Client: The target is an HTH tetR-type domain-containing protein: MMARATLSTSDARREAVIDAAIAEFAASGYHGTPISTVAARAGISPAYVFKLFPSKVDLFVAALDHCFELVEQSLATGARRAAVEDPETILDEMGSAYGELIADRRLLMLQVHAQSAADVPEIAAAMRRGLGRVTEFAKSRSNAPDEDVQRFIAFGQLCHLITTLDLDSQDDQWASLLARAIRHPAAPTRSPRE

The starting nanobody is: QVQLVESGGGMVQPGGSLRLSCAASGFDFKYRALAWVRRAPGKGPEWVSTIYGSGKLIYYADSVKGRFTISRDNAKNTLYLQMNSLKPEDTALYYCARKELFILEPTPEALGYWGQGTQVTVSS

A model of the two together, with the target as the first chain:
């Protein structure tokens, strides 16, 4: 008779605290979020949260690391949806899956707040770890040229701007330019060769 | 520097055929989707067809399905458009363009780099 695998009470509480931390830090940022609000959201005493995460920065880093785990999982899901294994098709599907992931905005806002708090060394290190993880996964899974992987990361940041500023709902031509397509101007009138 | 240079345009009678070519340089051709776009006199740009790097994924606008065939030769860094059964409404300046990443809709806005175009005129 095979024993059923179970999560320990400590593992379940750690997961609950991390989920609550993502939500609270996404709303109020690193500096503006007391640990007590995370504890209240998780239904766990502040003392027990401190036992799991000895400092606010430890908790924030754990939340951010988990955020990037979810991001990578979303990219992997997108890559599996690609109709062919062309690198460009894989990158396009990864981007589409990421757009779906950030629809609830918590993971997006956590990253924005983390970047603004990069003067905290542990947060900067966690952001570099997460960015490195995403960049390496995109490169290895897509087999795309370095330039295209770089553009993938850049478009992810553009997607954050479009979403956080609601540019899709603006009537202005400049907002449409950012939200829809990148148009190149006509060839320069000043030709390098004649 | 990305360069796309179209050729093969000309005048033909309705029902005729032309084959357009686009010589590409300045990027890794085989890894990027390319497209044909056309601009008829007095009109905005109209997407015609897209072909992905391996050539295994191809899309056409409804207006050209069955008459036009897009293809690519990755050894020669060249994109082609075989146009058969040409109609007067196919008269346009035809551009070769490289698709931008992360824009899945087959629209002119999905295209980042454009050539100068080659004129196709279909008239009796």
């Amino acid at each position: 008779m095979m024993a059923r695998a179970t999560l320990s009470t400590s593992d379940a509480r750690r997961e609950a605290v991390i989920d609550a931390a993502i939500a609270e830090f996404a709303a109020s940022g690193y500096h503006g979020t007391p640990i007590s609000t995370v504890a209240a959201r998780a239904g766990i005493s502040p003392a027990y949260v401190f036992k799991l995460f000895p400092s606010k920065v430890d908790l924030f880093v754990a939340a951010l690391d988990h955020c990037f785990e979810l991001v990578e999982q979303s990219l992997a899901t997108g890559a599996r949806r690609a109709a062919v294994e062309d690198p460009e098709t894989i990158l396009d599907e990864m981007g589409s899956a990421y757009g779906e992931l950030i629809a609830d905005r918590r993971l997006l806002m956590l990253q924005v707040h983390a970047q603004s708090a990069a003067d905290v060394p542990e947060i900067a290190a966690a952001m570099r770890r997460g960015l490195g993880r995403v960049t390496e996964f995109a490169k290895s899974r897509s087999n795309a040229p370095d330039e295209d992987v770089q553009r993938f990361i850049a478009f992810g940041q553009l997607c954050h701007l479009i979403t956080t500023l609601d540019l899709d709902s603006q009537d202005d031509q400049w907002a449409s330019l950012l939200a829809r397509a990148i148009r190149h101007p006509a060839a320069p009138t000043r030709s390098p060769r004649e | 520097q990305v360069q796309l240079v179209e050729s093969g345009g000309g005048m033909v009678q309705p029902g005729g055929s032309l084959r357009l070519s686009c010589a590409a340089s300045g990027f890794d051709f085989k890894y990027r989707a390319l497209a044909w776009v056309r601009r008829a006199p007095g009109k905005g740009p109209e997407w015609v067809s897209t072909i992905y790097g391996s050539g295994k994924l191809i899309y056409y606008a409804d207006s050209v399905k069955g008459r036009f065939t897009i293809s690519r030769d990755n050894a020669k860094n060249t994109l082609y458009l075989q146009m058969n059964s040409l109609k007067p409404e196919d008269t346009a300046l035809y551009y070769c363009a490289r698709k931008e990443l992360f824009i899945l809709e087959p629209t002119p806005e999905a295209l980042g780099y454009w050539g100068q175009g080659t004129q196709v005129t279909v008239s009796s």

Consultant: All structures and binding effects discussed here are computed predictions, not experimental measurements.

Client: Numbering each chain sequentially, are the binder mutations Arg32 to Tyr and Glu109 to Trp likely to strengthen binding?

Consultant: No, they are predicted to weaken it greatly. Arg32 in CDR1 forms a salt bridge with target Glu88, which neutral tyrosine cannot do, while Glu109 in CDR3 only grazes target Ala181. The variant has no reliable pose, so lost charge and added bulk are only possible causes. The starting nanobody remains the working design.

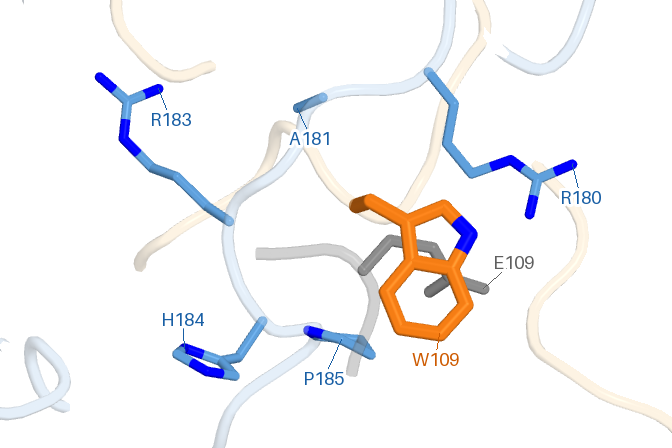
Glu109 to Trp, with the old side chain gray, the new one orange, and target residues including Arg180 and Ala181 blue. Each close-up shows one of several predicted models, with close polar atoms joined by dashes; the discussion ignores those that don't recur across predictions.

Client: What is the effect of Glu100 to Arg with Leu101 to Tyr on binding?

Consultant: Strongly negative, by prediction. In CDR3, Glu100 pairs with target Arg151 and hydrogen-bonds to target His184, while Leu101 rests against target Glu88 and Asp148. An arginine might repel that Arg151 and a tyrosine might crowd the site, but the new contacts are uncertain.

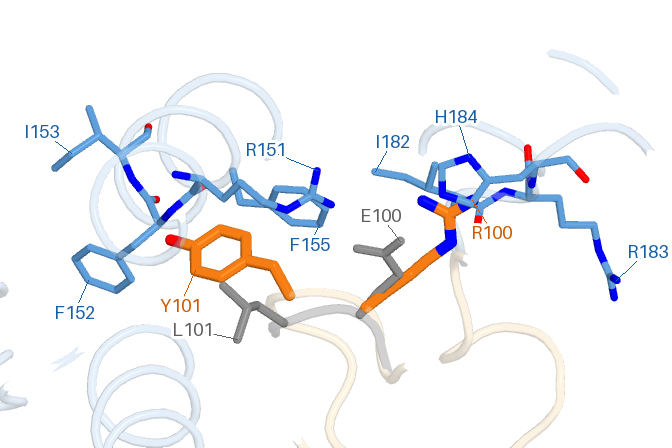
Glu100 to Arg and Leu101 to Tyr, overlaid on the earlier pose near target Arg151 and His184.

Client: Evaluate the effect of Asp28 to Glu with Leu101 to Val on affinity.

Consultant: Predicted affinity decreases. Asp28 in CDR1 has no stable contact to lose, whereas Leu101 lies against target Glu88 and Asp148. The shorter, beta-branched valine may fit less well, though there is no dependable structure to confirm it.

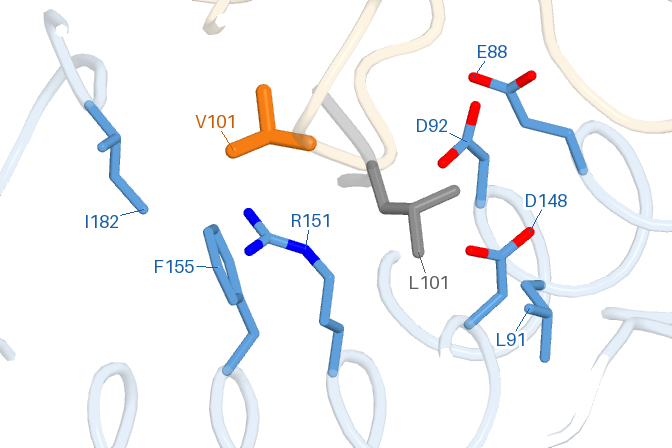
Leu101 to Val, overlaid on the earlier pose near target Glu88, Leu91 and Asp148.

Client: Does the design with Gly112 to Ser and Tyr113 to Ser gain or lose affinity relative to the working design?

Consultant: It is expected to lose affinity. At this end of CDR3, Gly112 just brushes target His184 and Tyr113 has no consistent partner. Those contacts hardly explain the loss, and the variant's placement is unresolved. Perhaps these residues support the loop's shape.

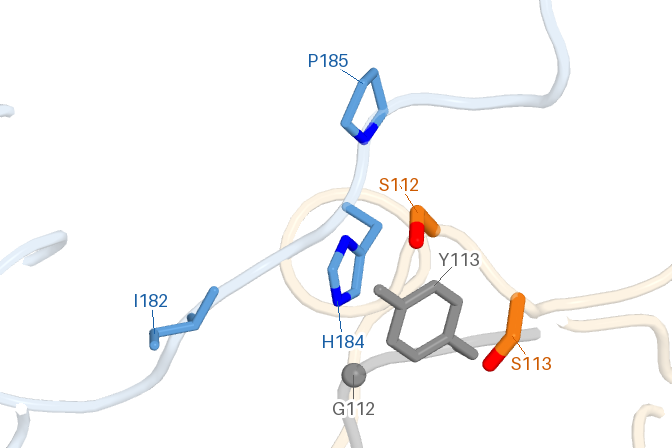
Gly112 to Ser and Tyr113 to Ser, overlaid on the earlier pose near target His184 and Pro185.

Client: True or false: with Asp28 to Thr and Leu101 to Pro, the nanobody binds less tightly than the working design.

Consultant: True, it is predicted to bind less tightly. Of the two original residues, only Leu101 steadily touches the target. Proline would shrink the surface offered to target Glu88 and Asp148 and constrain the backbone, a plausible cost, although no trustworthy pose emerges.

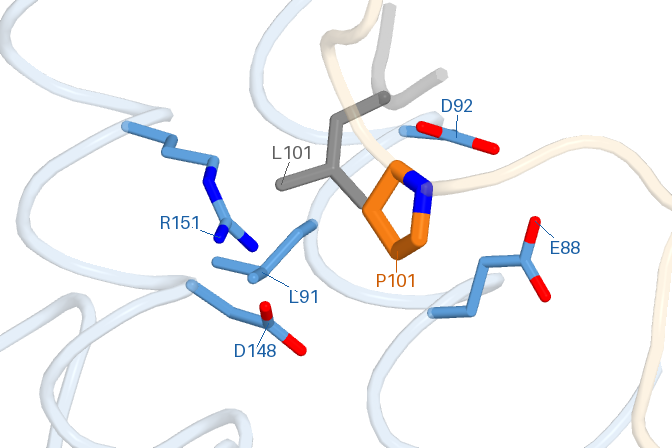
Leu101 to Pro beside target Glu88, Leu91 and Asp148.

Client: Are Lys56 to Met and Gly112 to His likely to strengthen binding?

Consultant: No, the prediction is weaker binding. Lys56 in CDR2 skims target Val84, and Gly112 skims target His184. The replacements cannot be placed reliably. Since serine also appears in a weaker design, binder position 112 may need glycine's small size or flexibility.

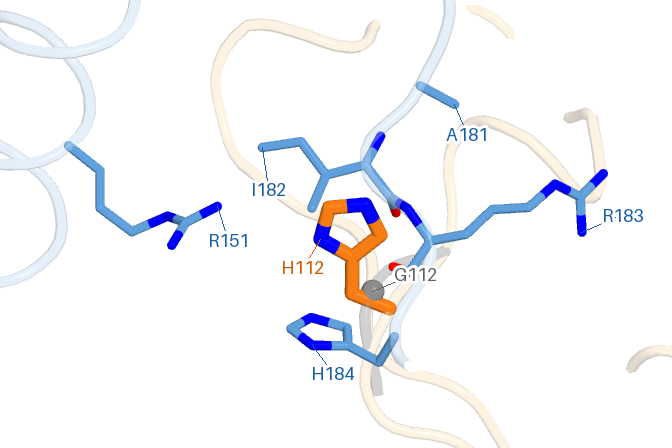
Gly112 to His, overlaid on the earlier pose near target Arg183 and His184.

Client: How do Ala33 to Ser and Lys99 to Arg affect binding?

Consultant: Negatively, as modelled. Ala33 in CDR1 makes a backbone hydrogen bond to target Glu88, and Lys99 in CDR3 forms salt bridges with target Glu88 and Asp92. Both replacements could in principle keep those interactions, so without a credible pose the loss is unexplained.

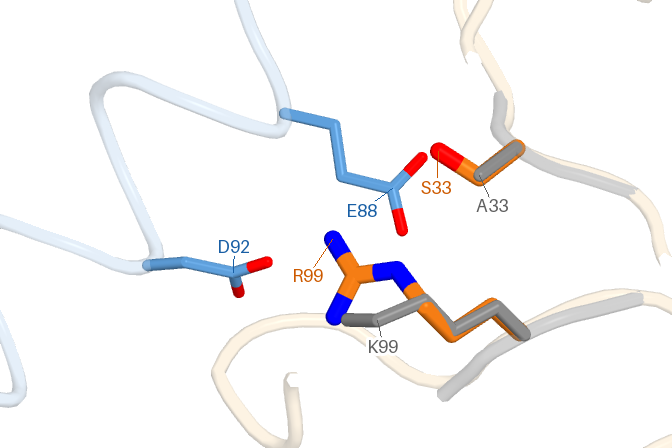
Ala33 to Ser and Lys99 to Arg, overlaid on the earlier pose near target Glu88 and Asp92.

Client: Assess what Leu101 to Pro with Ile103 to Ala does to affinity.

Consultant: Computed affinity falls sharply. Leu101 sits against target Glu88 and Asp148, and Ile103 against target Ala181. Trimming both probably strips hydrophobic surface from the middle of CDR3, though how this variant would dock is unclear.

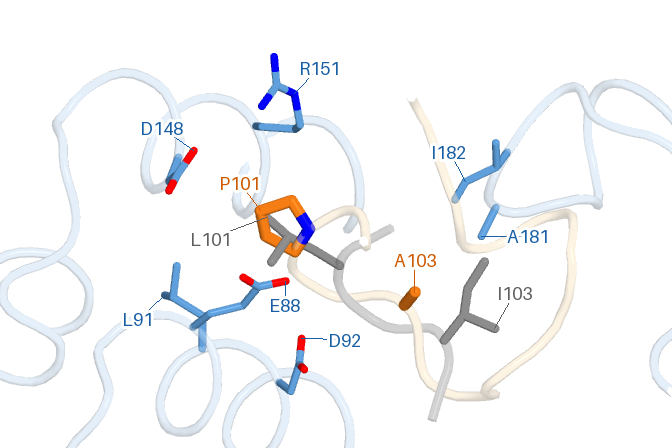
Leu101 to Pro and Ile103 to Ala beside target Glu88, Asp148 and Ala181.

Client: Is affinity gained or lost with Asp28 to Arg and Tyr31 to Arg?

Consultant: It is predicted to be lost. Tyr31 in CDR1 nestles against target Pro87 and Pro145, and aromatic rings generally pack well on prolines. A flexible, charged arginine may be a poor substitute, but neither new side chain has a well-defined position.

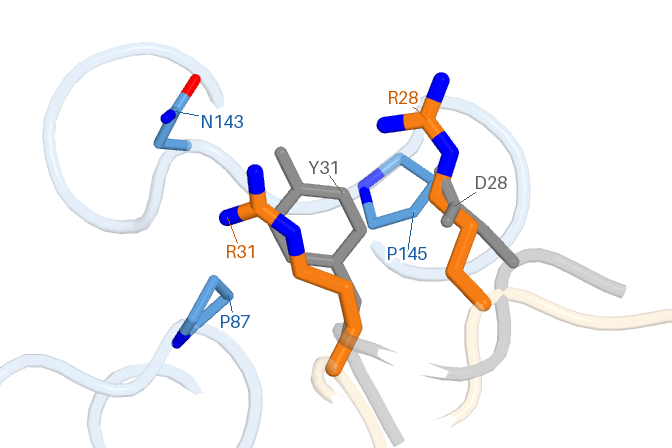
Asp28 to Arg and Tyr31 to Arg beside target Pro87, Asn143 and Pro145.

Client: True or false: Arg32 to Asn with Gly112 to Gln loosens binding.

Consultant: True, modelled binding is much weaker. Asparagine cannot reproduce the salt bridge to target Glu88, and glutamine adds bulk where glycine lightly meets target His184. Either could matter, and no convincing pose separates them. The working design is still the starting nanobody.

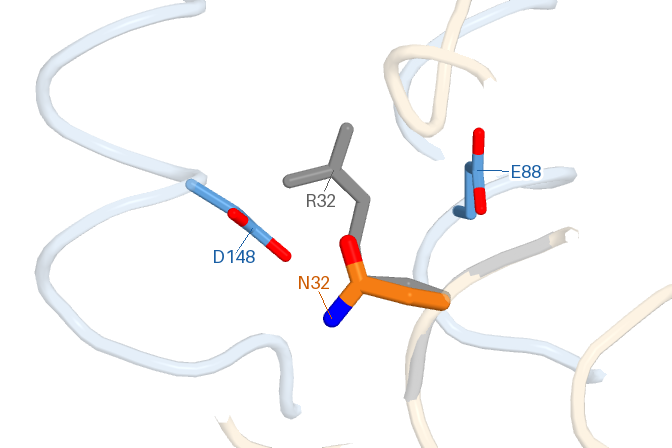
Arg32 to Asn, overlaid on the earlier pose near target Glu88 and Asp148.

Client: Are Asp28 to Glu and Leu104 to Arg likely to strengthen binding?

Consultant: Yes, that is the prediction, and both enter the working design. The longer Glu28 reaches target Pro145. In CDR3, Arg104 keeps leucine's packing against target Asp92 and adds a salt bridge, which plausibly suits that acidic residue better. The binder also shifts, and that aspartate loses its salt bridge with binder Lys99 and its hydrogen bond with the backbone of binder Phe102.

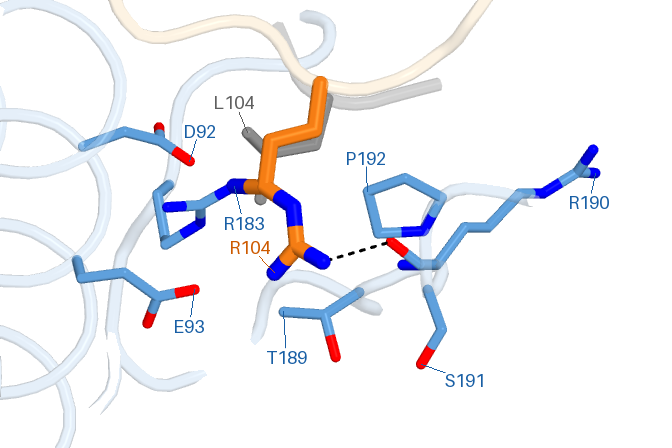
Leu104 to Arg near target Asp92 and Glu93, with the old binder overlaid on the new pose.

Client: What is the effect of Glu100 to His with Ile103 to Met?

Consultant: Strongly negative for predicted binding. Histidine lacks the negative charge that pairs Glu100 with target Arg151, and methionine changes the shape presented to target Ala181. The new arrangement is uncertain, but both designs that remove this acid fare badly, suggesting the salt bridge matters.

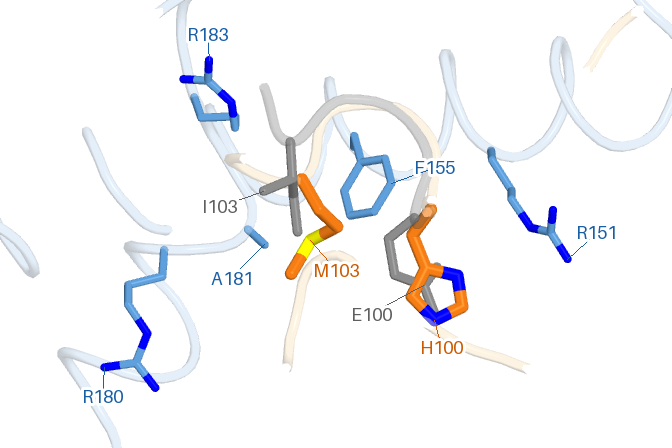
Glu100 to His and Ile103 to Met beside target Arg151, Phe155 and Ala181.

Client: Evaluate Leu34 to Met with Arg104 to Leu for affinity.

Consultant: Predicted affinity drops steeply. Restoring leucine removes the charge that pairs with target Asp92. Leu34 in CDR1 has no lasting target contact, but changing it might disturb the nanobody's own packing. With paired mutations and no settled pose, the reversion cannot take all the blame.

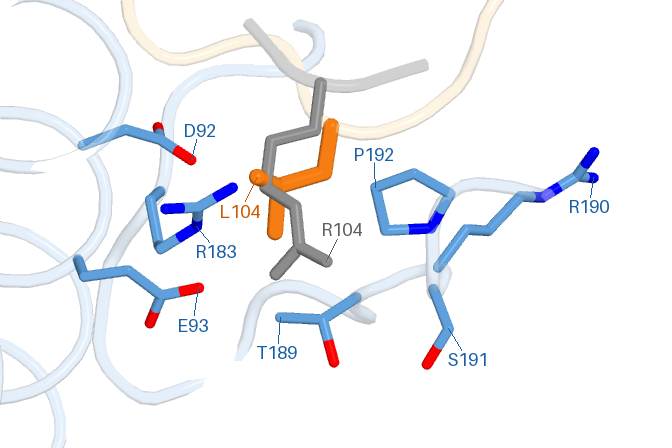
Arg104 to Leu, overlaid on the earlier pose near target Asp92 and Glu93.

Client: Does Lys99 to Arg with Pro106 to Leu gain or lose affinity against the working design?

Consultant: It gains predicted affinity, and both mutations are kept. Lys99 at this stage pairs only with target Glu88. In a shifted pose, Arg99 bridges target Glu88 and Asp92, perhaps because its broad guanidinium group can span both acids. Position 106 in CDR3 has no steady contact before or after, though losing proline could relax the loop. Arg99 also appears in the earlier, weaker design with Ser33, so context seems to matter.

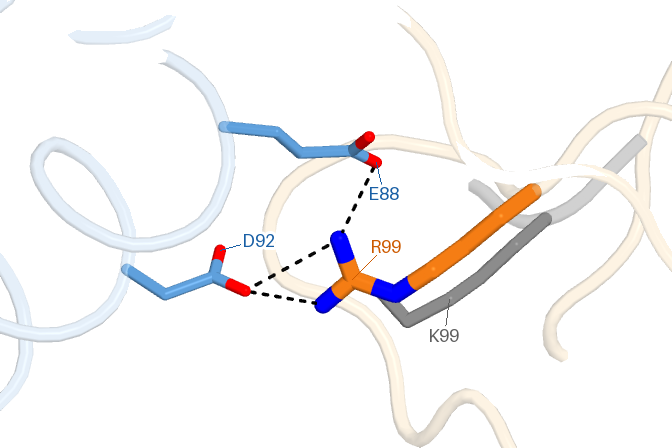
Lys99 to Arg beside target Glu88 and Asp92.

Client: True or false: the design with Ser54 to Ile and Tyr59 to Leu binds less tightly.

Consultant: True, according to the prediction. In CDR2, Ser54 hydrogen-bonds to target Asp86 through both backbone and side chain. Isoleucine keeps the backbone bond but replaces the hydroxyl's bond with nonpolar packing, probably a poor trade beside a carboxylate. Neither residue at binder position 59 engages the target steadily. The pose moves, bringing binder Tyr52 against target Asp86 without offsetting the loss.

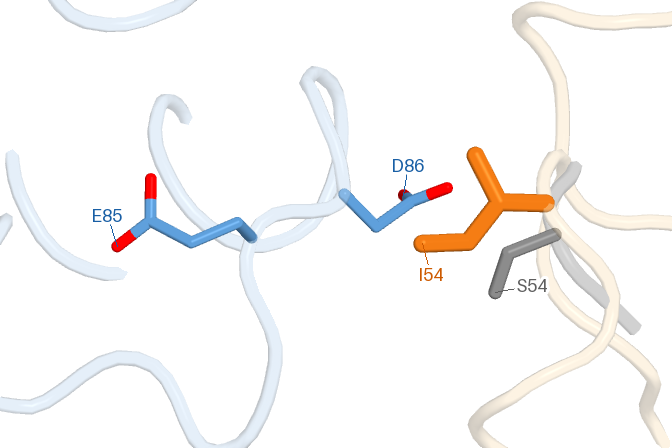
Ser54 to Ile beside target Glu85 and Asp86.

Client: Are Ile103 to Leu and Ala110 to Gly likely to strengthen binding?

Consultant: Yes, stronger binding is expected, and both join the working design. Where Ile103 touches only target Ala181, Leu103 also reaches target Phe155 and Ile182, suggesting a better fit to this hydrophobic patch. Gly110 in CDR3 grazes target Ala181, whereas alanine has no regular contact. Binder Phe102 and Arg104 gain backbone-to-backbone hydrogen bonds with target Arg183 and Ala181, respectively.

These gains apparently outweigh the costs: binder Glu28 leaves target Pro145, binder Arg32 loses salt bridges with target Glu88 and Asp148, and binder Arg99 comes near the like charge of target Arg183.

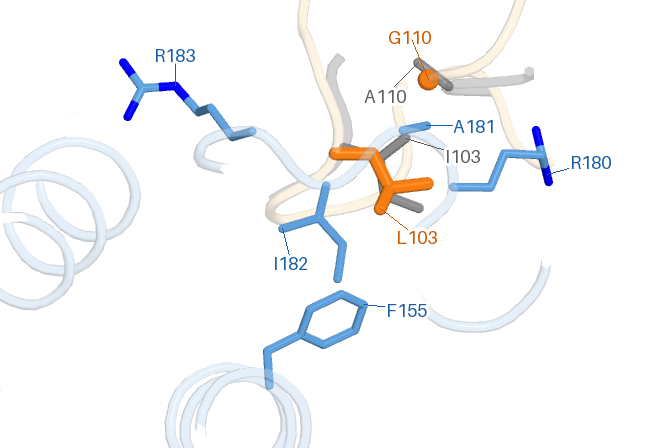
Ile103 to Leu and Ala110 to Gly beside target Phe155, Ala181 and Ile182.

Client: What is the effect of Tyr31 to Phe with Leu101 to Val?

Consultant: Strongly negative, as computed, so neither is kept. Phe31 still lies against target Pro87 and Pro145, and Val101 retains target Glu88 and Asp148 while adding Leu91, so local contacts do not explain the drop. Elsewhere, binder Tyr52 loses its packing on target Glu88 and binder Glu109 its backbone hydrogen bond to target Arg180, although binder Arg32 regains its salt bridge with target Asp148.

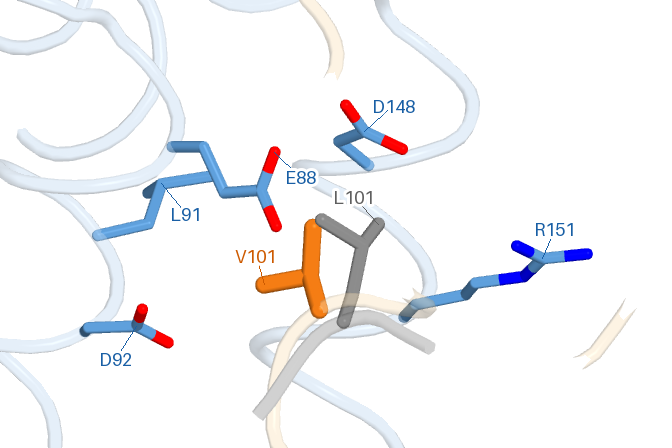
Leu101 to Val beside target Glu88, Leu91 and Asp148.

Client: Which design is best overall?

Consultant: The one carrying Asp28 to Glu, Lys99 to Arg, Ile103 to Leu, Leu104 to Arg, Pro106 to Leu and Ala110 to Gly. It is predicted to bind far better than the start, with a confidently modelled interface.

Its sequence is: QVQLVESGGGMVQPGGSLRLSCAASGFEFKYRALAWVRRAPGKGPEWVSTIYGSGKLIYYADSVKGRFTISRDNAKNTLYLQMNSLKPEDTALYYCARRELFLRELTPEGLGYWGQGTQVTVSS

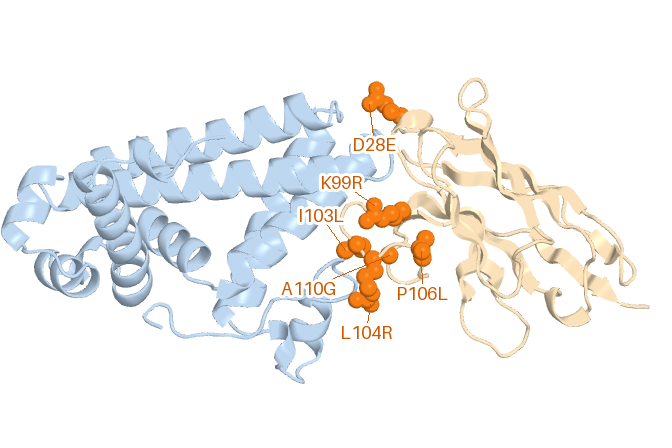
The whole final complex, with the target pale blue, the binder pale orange, and side chains that differ from the start as orange spheres.

Client: What does this target want from a binder?

Consultant: The predictions favor a CDR3 that combines matched charges with hydrophobic packing. Binder Arg99 pairs with target Glu88 and Asp92, Glu100 with target Arg151, and Glu105 with target Arg183. Binder Leu101 rests on target Glu88 and Asp148, aromatic Phe102 on target Leu91, Arg151, Phe152 and Phe155, and Leu103 on target Phe155, Ala181 and Ile182. Backbone hydrogen bonds secure this stretch, with binder Arg104 ending up against target Ala181 rather than Asp92.

Outside CDR3, they favor Tyr31 against the target's prolines, the Ala33 backbone bonded to target Glu88, small Gly53 and polar Ser54 bonded to target Asp86, and Tyr52 and Leu57 packed on target Glu88 and Val84, respectively.

They disfavor removing the binder's acid at 100, replacing Leu101, Tyr31, Arg32 or Gly112, and putting a hydrophobic side chain at 54. Because every design changes a pair of residues, each of these single-position preferences remains an inference.